# Substitutions in a nanobody directed at a HIT family protein

The target, a HIT family protein from Bacteria candidate phyla: MDDCIFCKIANGNILAKKIYENEYVYAFLDASPKGKGHTLVIPKAHFENIYDVNEKVLCDIYTVVKKLSIHLKKKLNCGGITIVQNNEEIGGQSVFHLHVHILPKYEVEENDYDMDELWKLLSIEEL

The starting nanobody (VHH): DVQLVESGGGVVQPGGSLRLSCVASGYLSNLAAVGWYRQAPGKEREKVAHIFGTGSTTYADSAKGRFTISRDESKNTVYLQMNSLRPEDTAAYYCRAVSLKDAEEYWGQGTLVTVSS

Backbone model:
């Protein structure tokens, strides 16, 4: 928990490009994005992955994932959205704090964007 | 476990002000969110305001412009400053916290606010 980078981001100890938060969930732009608008959605409390999260928090996460996907599609005008949640090293998990990737997809690779401008475009107080 | 103790409720005339206090048993830095909720007779409990561990705040539409949520980490206290009070603000006001440790919610016992002439 004190050594977890996602815990530090969710409680404001490490600055991130926050898109949205509520009392349970924090969402931010990935600092090493796989594409334009790559967003992470995490619980504020520390759960390792899908195995130890309770259903209430899991529902809160995916409610935000749903609403953010709609928001991102509108703002980015992307062709589609991929949602990935990995569990354990073999399953592709590299940070052991539950996180959901929202990956906007484009017919042509989008390389001409500024992260600060993207952050301002996507940040939202209420979904 | 987190214990929350509210205070500051009372009787006030329309247009008046009250400041509610919520003292937490532990550090505010251990909480993802602290908020105020209210329940009027015969109504469901509703959100009034939240303050998050990040410092960000949110308000219900009925509270915007009149109420201010704030915190004092040295006193482990969250405040709700209520200005321009109206009779429809009459309710029991509850402090709620969400723990960073387990995402569990904790509630205070409530403090009564009555706005009447």
């Amino acid at each position: 928990m004190d050594d977890c980078i996602f815990c530090k981001i969710a409680n404001g100890n490490i600055l991130a490009k926050k898109i949205y938060e509520n009392e349970y969930v924090y969402a931010f732009l990935d600092a090493s994005p796989k594409g334009k608008g790559h967003t992470l959605v995490i619980p504020k409390a520390h759960f390792e992955n899908i195995y130890d999260v309770n259903e209430k928090v899991l529902c809160d996460i995916y409610t935000v994932v749903k609403k953010l996907s709609i928001h991102l599609k509108k703002k980015l005008n992307c062709g589609g959205i991929t949602i990935v949640q990995n569990n354990e090293e073999i399953g592709g998990q590299s940070v052991f704090h539950l996180h959901v990737h929202i990956l906007p997809k484009y017919e042509v690779e989008e390389n001409d964007y500024d992260m600060d401008e993207l952050w301002k475009l996507l940040s939202i107080e209420e979904l | 476990d987190v214990q929350l103790v509210e205070s500051g409720g009372g009787v006030v005339q329309p247009g008046g002000s009250l400041r509610l206090s919520c003292v937490a048993s532990g550090y505010l830095s251990n909480l993802a969110a602290v908020g105020w909720y209210r329940q009027a007779p015969g109504k469901e409990r509703e959100k009034v305001a939240h303050i998050f561990g990040t410092g960000s705040t949110t308000y219900a539409d009925s509270a915007k412009g009149r109420f201010t949520i704030s915190r004092d980490e040295s006193k482990n206290t969250v405040y709700l400053q209520m200005n321009s009070l109206r009779p429809e603000d009459t309710a029991a006001y509850y402090c709620r916290a969400v723990s960073l440790k387990d995402a569990e919610e904790y509630w205070g016992q409530g403090t009564l606010v009555t706005v009447s002439s």

The site centered on the target's loop residues N22, E23 and Y24, flanked by E21 and K18, the N11–G12 segment, and a second loop running from K44 to F47. The nanobody's CDR1 approached E23 and K44, its CDR2 lay over N11 and E21–E23, and its CDR3 reached Y24, K44 and F47. Nanobody R96 formed a salt bridge with target E23 and a hydrogen bond with Y24.

All structures and binding outcomes here were computed, and none was measured. Both chains are numbered sequentially, without an antibody numbering scheme. Every substitution was made in the nanobody, and each mutant was compared with the parent, the best design up to that point.

## V98L

V98L was predicted to be strongly deleterious. In the parent, this CDR3 valine rested against target E23 and Y24, but the mutant could not be placed reliably on the target. Leucine branches one carbon farther from the backbone, a shape that may have fitted poorly here.

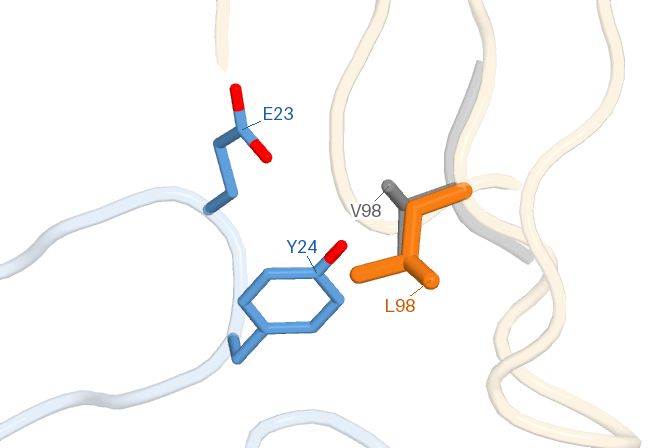
V98L beside target E23 and Y24, with the old side chain in gray, the new one in orange and target residues in blue. These views use one predicted model apiece and draw its polar contacts as dashes; the discussion ignores those that don't recur across predictions.

## A32Y

A32Y gave a large predicted loss. The CDR1 alanine had set its methyl group against target K44, whereas tyrosine yielded no convincing complex. A phenol ring probably needed more room than was available.

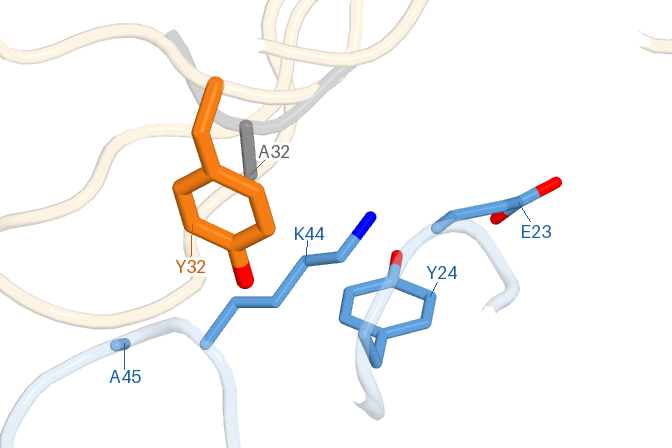
A32Y with target E23, Y24, K44 and A45.

## D102E

Predicted binding was sharply reduced by D102E. This CDR3 aspartate only grazed target A45, F47 and N54, yet adding one methylene, with no change of charge, left the binding mode uncertain. Such faint contacts do not explain the loss.

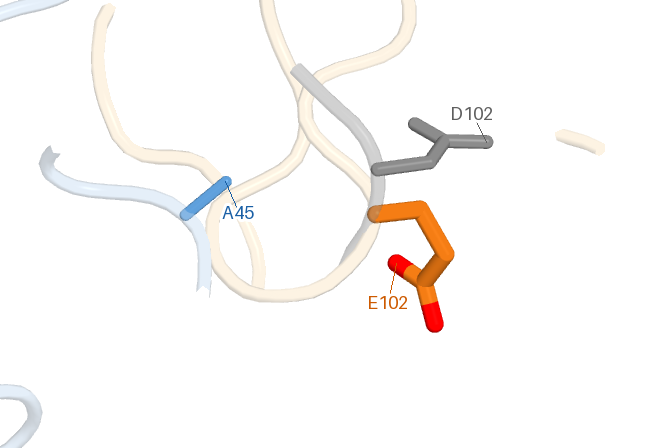
D102E overlaid on the parent's pose, near target A45.

## A32V

The A32V mutant was predicted to bind far worse. Alanine's contact with target K44 gave way to an unreliable model of the complex. Since both valine and tyrosine fared badly, this position appeared to have little space beyond a methyl group.

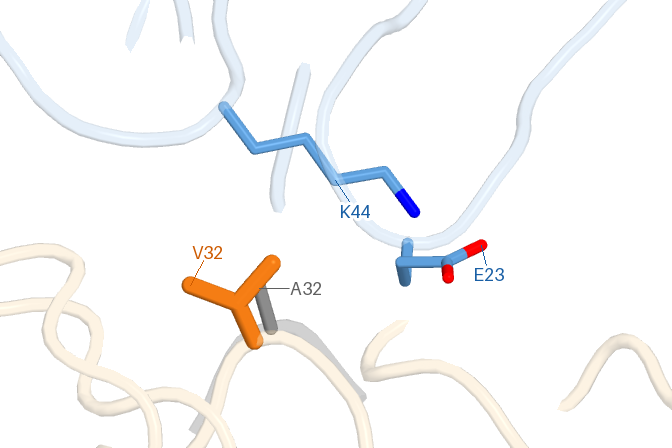
A32V superimposed on the parent's pose, with target E23 and K44.

## F52I

A large predicted loss followed F52I. The CDR2 phenylalanine had covered target E21, N22 and E23, and no dependable pose emerged with isoleucine. Both are hydrophobic, so the broad, flat face of the ring was probably what suited this stretch.

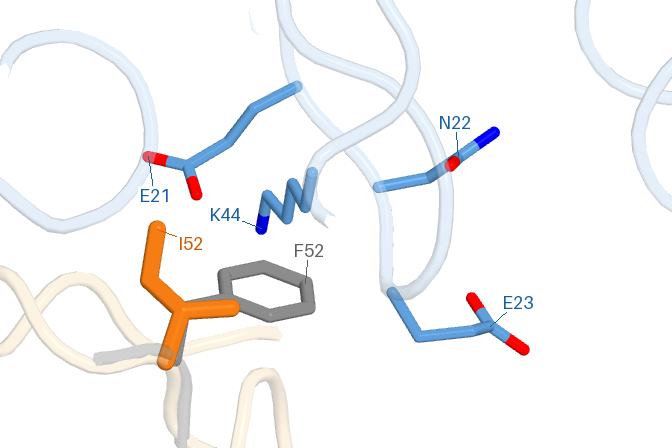
F52I overlaid on the parent's pose, with target E21, N22, E23 and K44.

## D102Y

D102Y was predicted to be highly deleterious. Aspartate's marginal contacts with target A45, F47 and N54 were not replaced by any credible arrangement. As with glutamate, the contacts offer little explanation, although the short aspartate may have supported the conformation of CDR3.

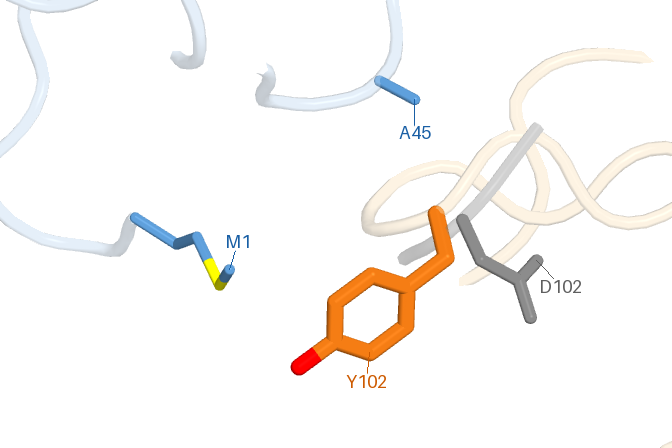
D102Y laid onto the parent's pose, near target M1 and A45.

## A33I

With A33I, predicted binding was greatly reduced. This CDR1 alanine lay against target E23, and the mutant had no well-defined position on the target. Isoleucine may have crowded the glutamate that also paired with nanobody R96.

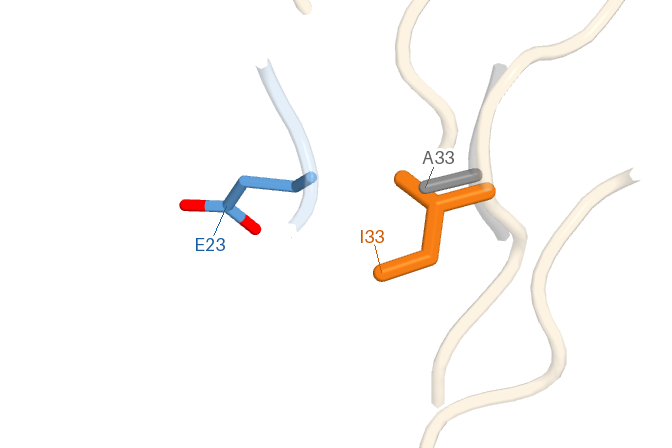
A33I beside target E23.

## V98I

V98I was predicted to be beneficial, and this mutant became the parent. Isoleucine retained valine's contacts with target E23 and Y24. Unlike leucine, it keeps the branch at the β-carbon, so it plausibly preserved the original fit while adding a little nonpolar surface.

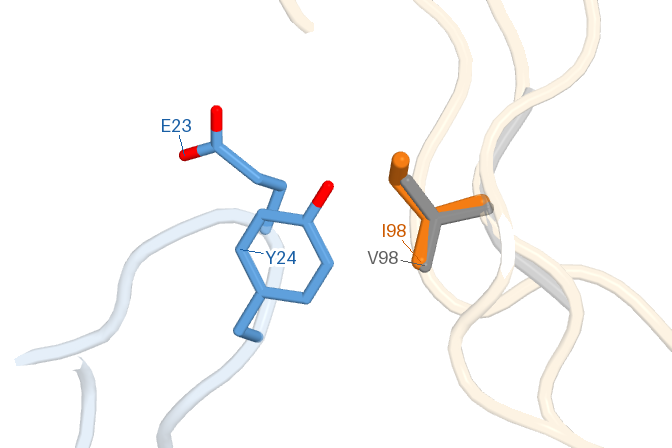
V98I with target E23 and Y24.

## S56Y

The S56Y mutant was predicted to bind worse. In the parent, this CDR2 serine made hydrogen bonds to target K18 and E21. Tyrosine made neither and simply leaned against E21. The lost bonds or the bulk of the ring beside these charged residues could have been responsible.

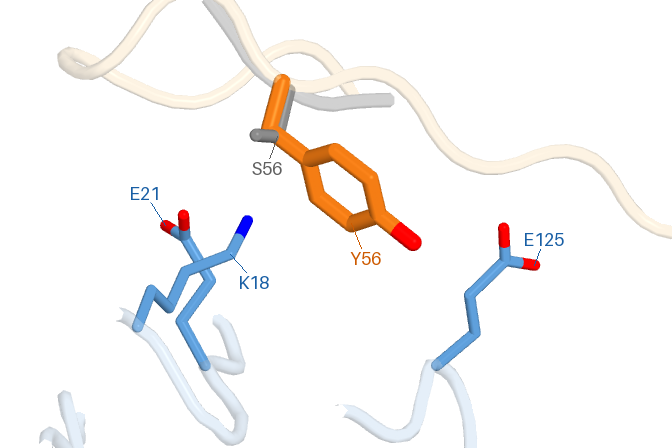
S56Y with target K18, E21 and E125.

## T54K

T54K produced a large predicted loss. The CDR2 threonine had nestled among target N11, G12, E21 and Y26 and formed a hydrogen bond with E21. Lysine might have paired with that glutamate, but no reliable complex was obtained, suggesting that the recess could not hold a long side chain.

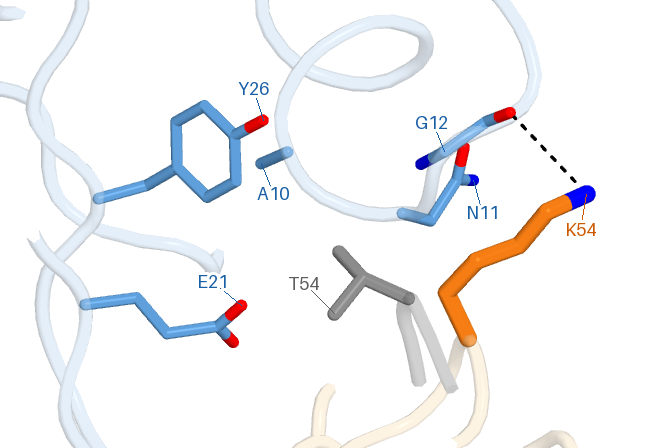
T54K among target A10, N11, G12, E21 and Y26.

## I98M/L100F/D102W

Together, I98M/L100F/D102W were predicted to be severely deleterious. In the parent's CDR3, I98 met target E23 and Y24, L100 rested on K44, and D102 brushed F47 and N54. The mutant's placement was uncertain. It lost the β-branch and gained two aromatic rings at once, so no single substitution could be blamed.

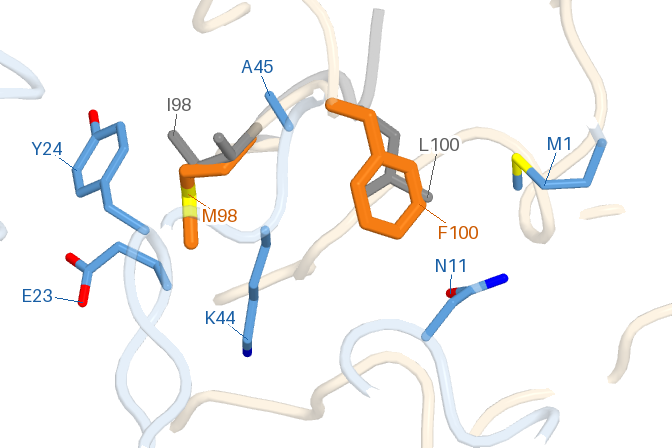
L100F and I98M overlaid on the parent's pose, with target E23, Y24, K44 and A45.

## T54N

Predicted binding fell steeply with T54N. Threonine's fit against target N11, G12, E21 and Y26 gave way to a poorly defined complex. Asparagine can also donate hydrogen bonds, so polarity alone seemed insufficient. Like lysine, it may have reached too far.

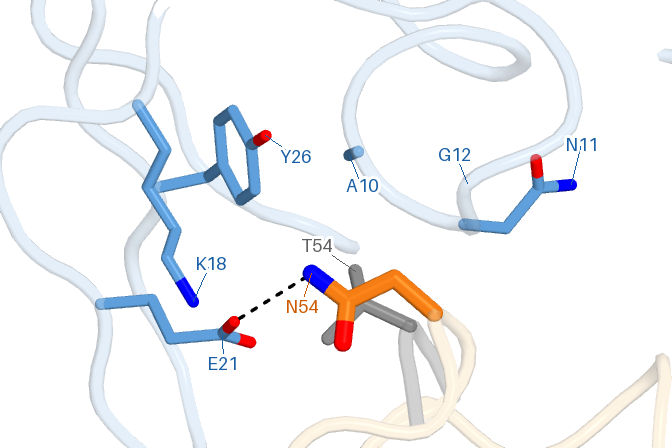
T54N with target N11, G12, E21 and Y26.

## S56G

S56G was predicted to be neutral, and the parent was retained. Glycine gave up serine's hydrogen bonds to target K18 and E21 and only skimmed E21. Those bonds therefore seemed dispensable, making bulk the likelier problem with tyrosine.

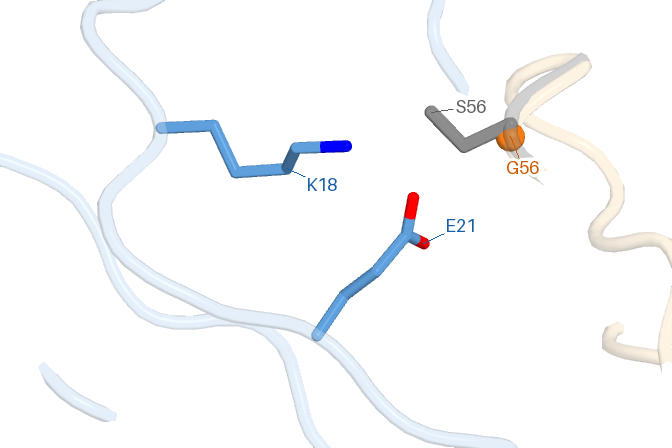
S56G beside target K18 and E21.

## G53N/I98L/L100Y

The G53N/I98L/L100Y mutant was predicted to bind much worse. The parent's G53, in CDR2, grazed target N11, while I98 contacted E23 and Y24 and L100 contacted K44. No trustworthy pose was found for the mutant. Leucine at 98 had already been costly alone and could account for this result, leaving the other two substitutions unresolved.

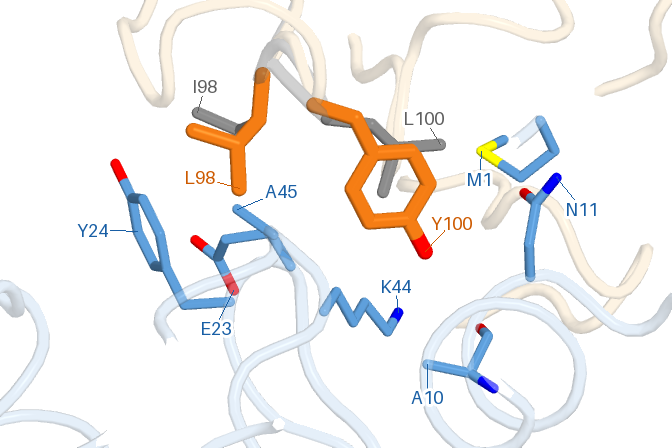
L100Y and I98L superimposed on the parent's pose, with target E23, Y24, K44 and A45.

## T54S

For T54S, the result was a predicted loss. Serine kept the hydrogen bond to target E21 but lost threonine's close packing with N11, G12, E21 and Y26. The short hydroxyl probably explains why it fared better than lysine or asparagine, and the missing methyl why it trailed threonine.

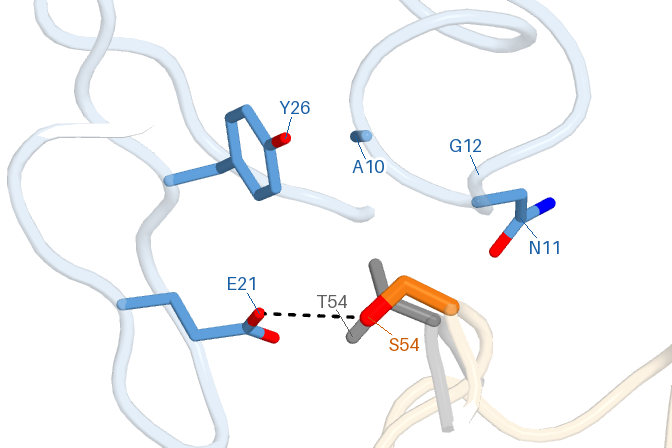
T54S among target N11, G12, E21 and Y26.

## L100N

L100N brought a predicted gain and was carried forward with V98I. Leucine had rested on target K44, whereas asparagine made only glancing contacts with M1, K44, A45 and H46. Elsewhere, nanobody A103 gained a contact with target Y24. A polar residue may have suited this edge of the site and let CDR3 settle closer, although its own contacts do not explain the gain.

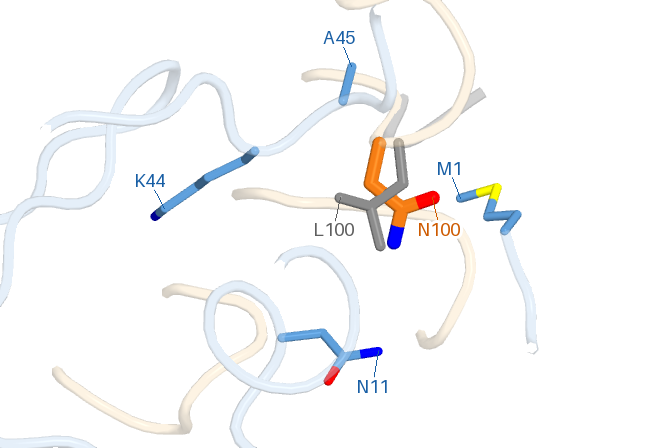
L100N with target M1, N11, K44 and A45.

## G53A/T54S/S56G

The combination G53A/T54S/S56G was predicted to bind better and became the parent. Alanine at 53 pressed against target N11, which glycine had only grazed. Serine at 54 again kept the hydrogen bond to E21 while losing threonine's packing. Glycine at 56 exchanged hydrogen bonds to K18 and E21 for faint contacts.

Separately, T54S had been a predicted loss and S56G neutral. The new methyl at 53 may have compensated for the one removed at 54. However, G53A was never tested alone and the parent now carried L100N, so the gain could be assigned only to the combination.

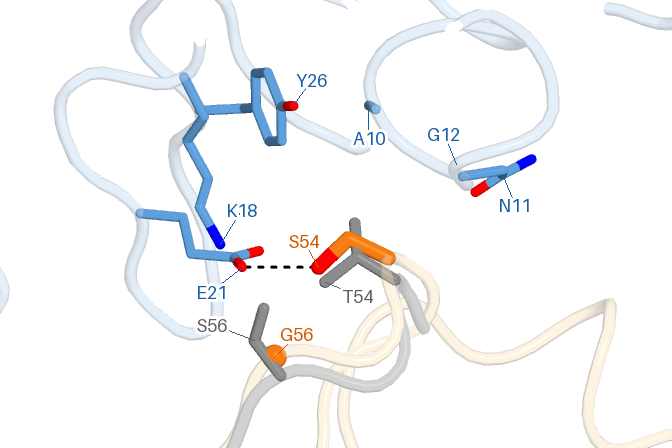
T54S and S56G with target N11, G12, K18, E21 and Y26.

## G53A/T54S/S56G/V98I/L100N

The best design carried these five substitutions. It had a confidently modelled interface and was predicted to bind far better than the starting nanobody.

Its sequence: DVQLVESGGGVVQPGGSLRLSCVASGYLSNLAAVGWYRQAPGKEREKVAHIFASGGTTYADSAKGRFTISRDESKNTVYLQMNSLRPEDTAAYYCRAISNKDAEEYWGQGTLVTVSS

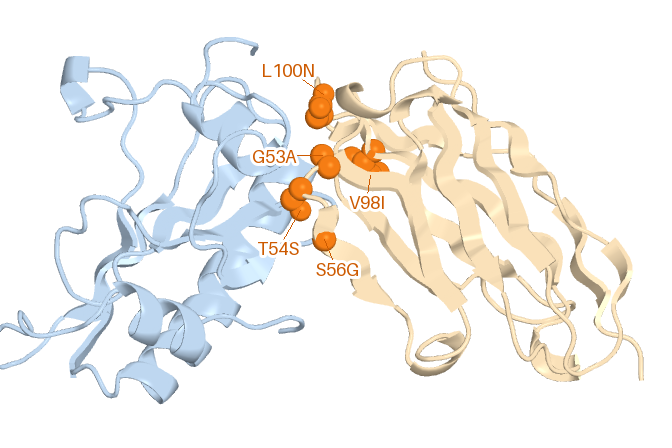
The final complex, with the target in pale blue, the nanobody in pale orange and the substituted side chains as orange spheres.

The predictions favored a close fit around target E21–Y24. On the nanobody, this meant an aromatic ring at 52, a β-branched residue at 98, preferably isoleucine, and alanines at 32 and 33 against target K44 and E23. Nanobody R96 paired with target E23 and Y24, and A103 lay against Y24 and F47, though neither was varied.

In CDR2, the predictions favored a short hydroxyl at 54 for target E21: threonine, or serine when accompanied by A53 and G56. Position 56 accepted serine or glycine. At the edge of CDR3, asparagine was preferred to leucine at 100, and aspartate to both replacements tested singly at 102. The predictions argued against enlarging 32, 33, 54, 56 or 102, replacing the ring at 52 with isoleucine, or placing leucine at 98.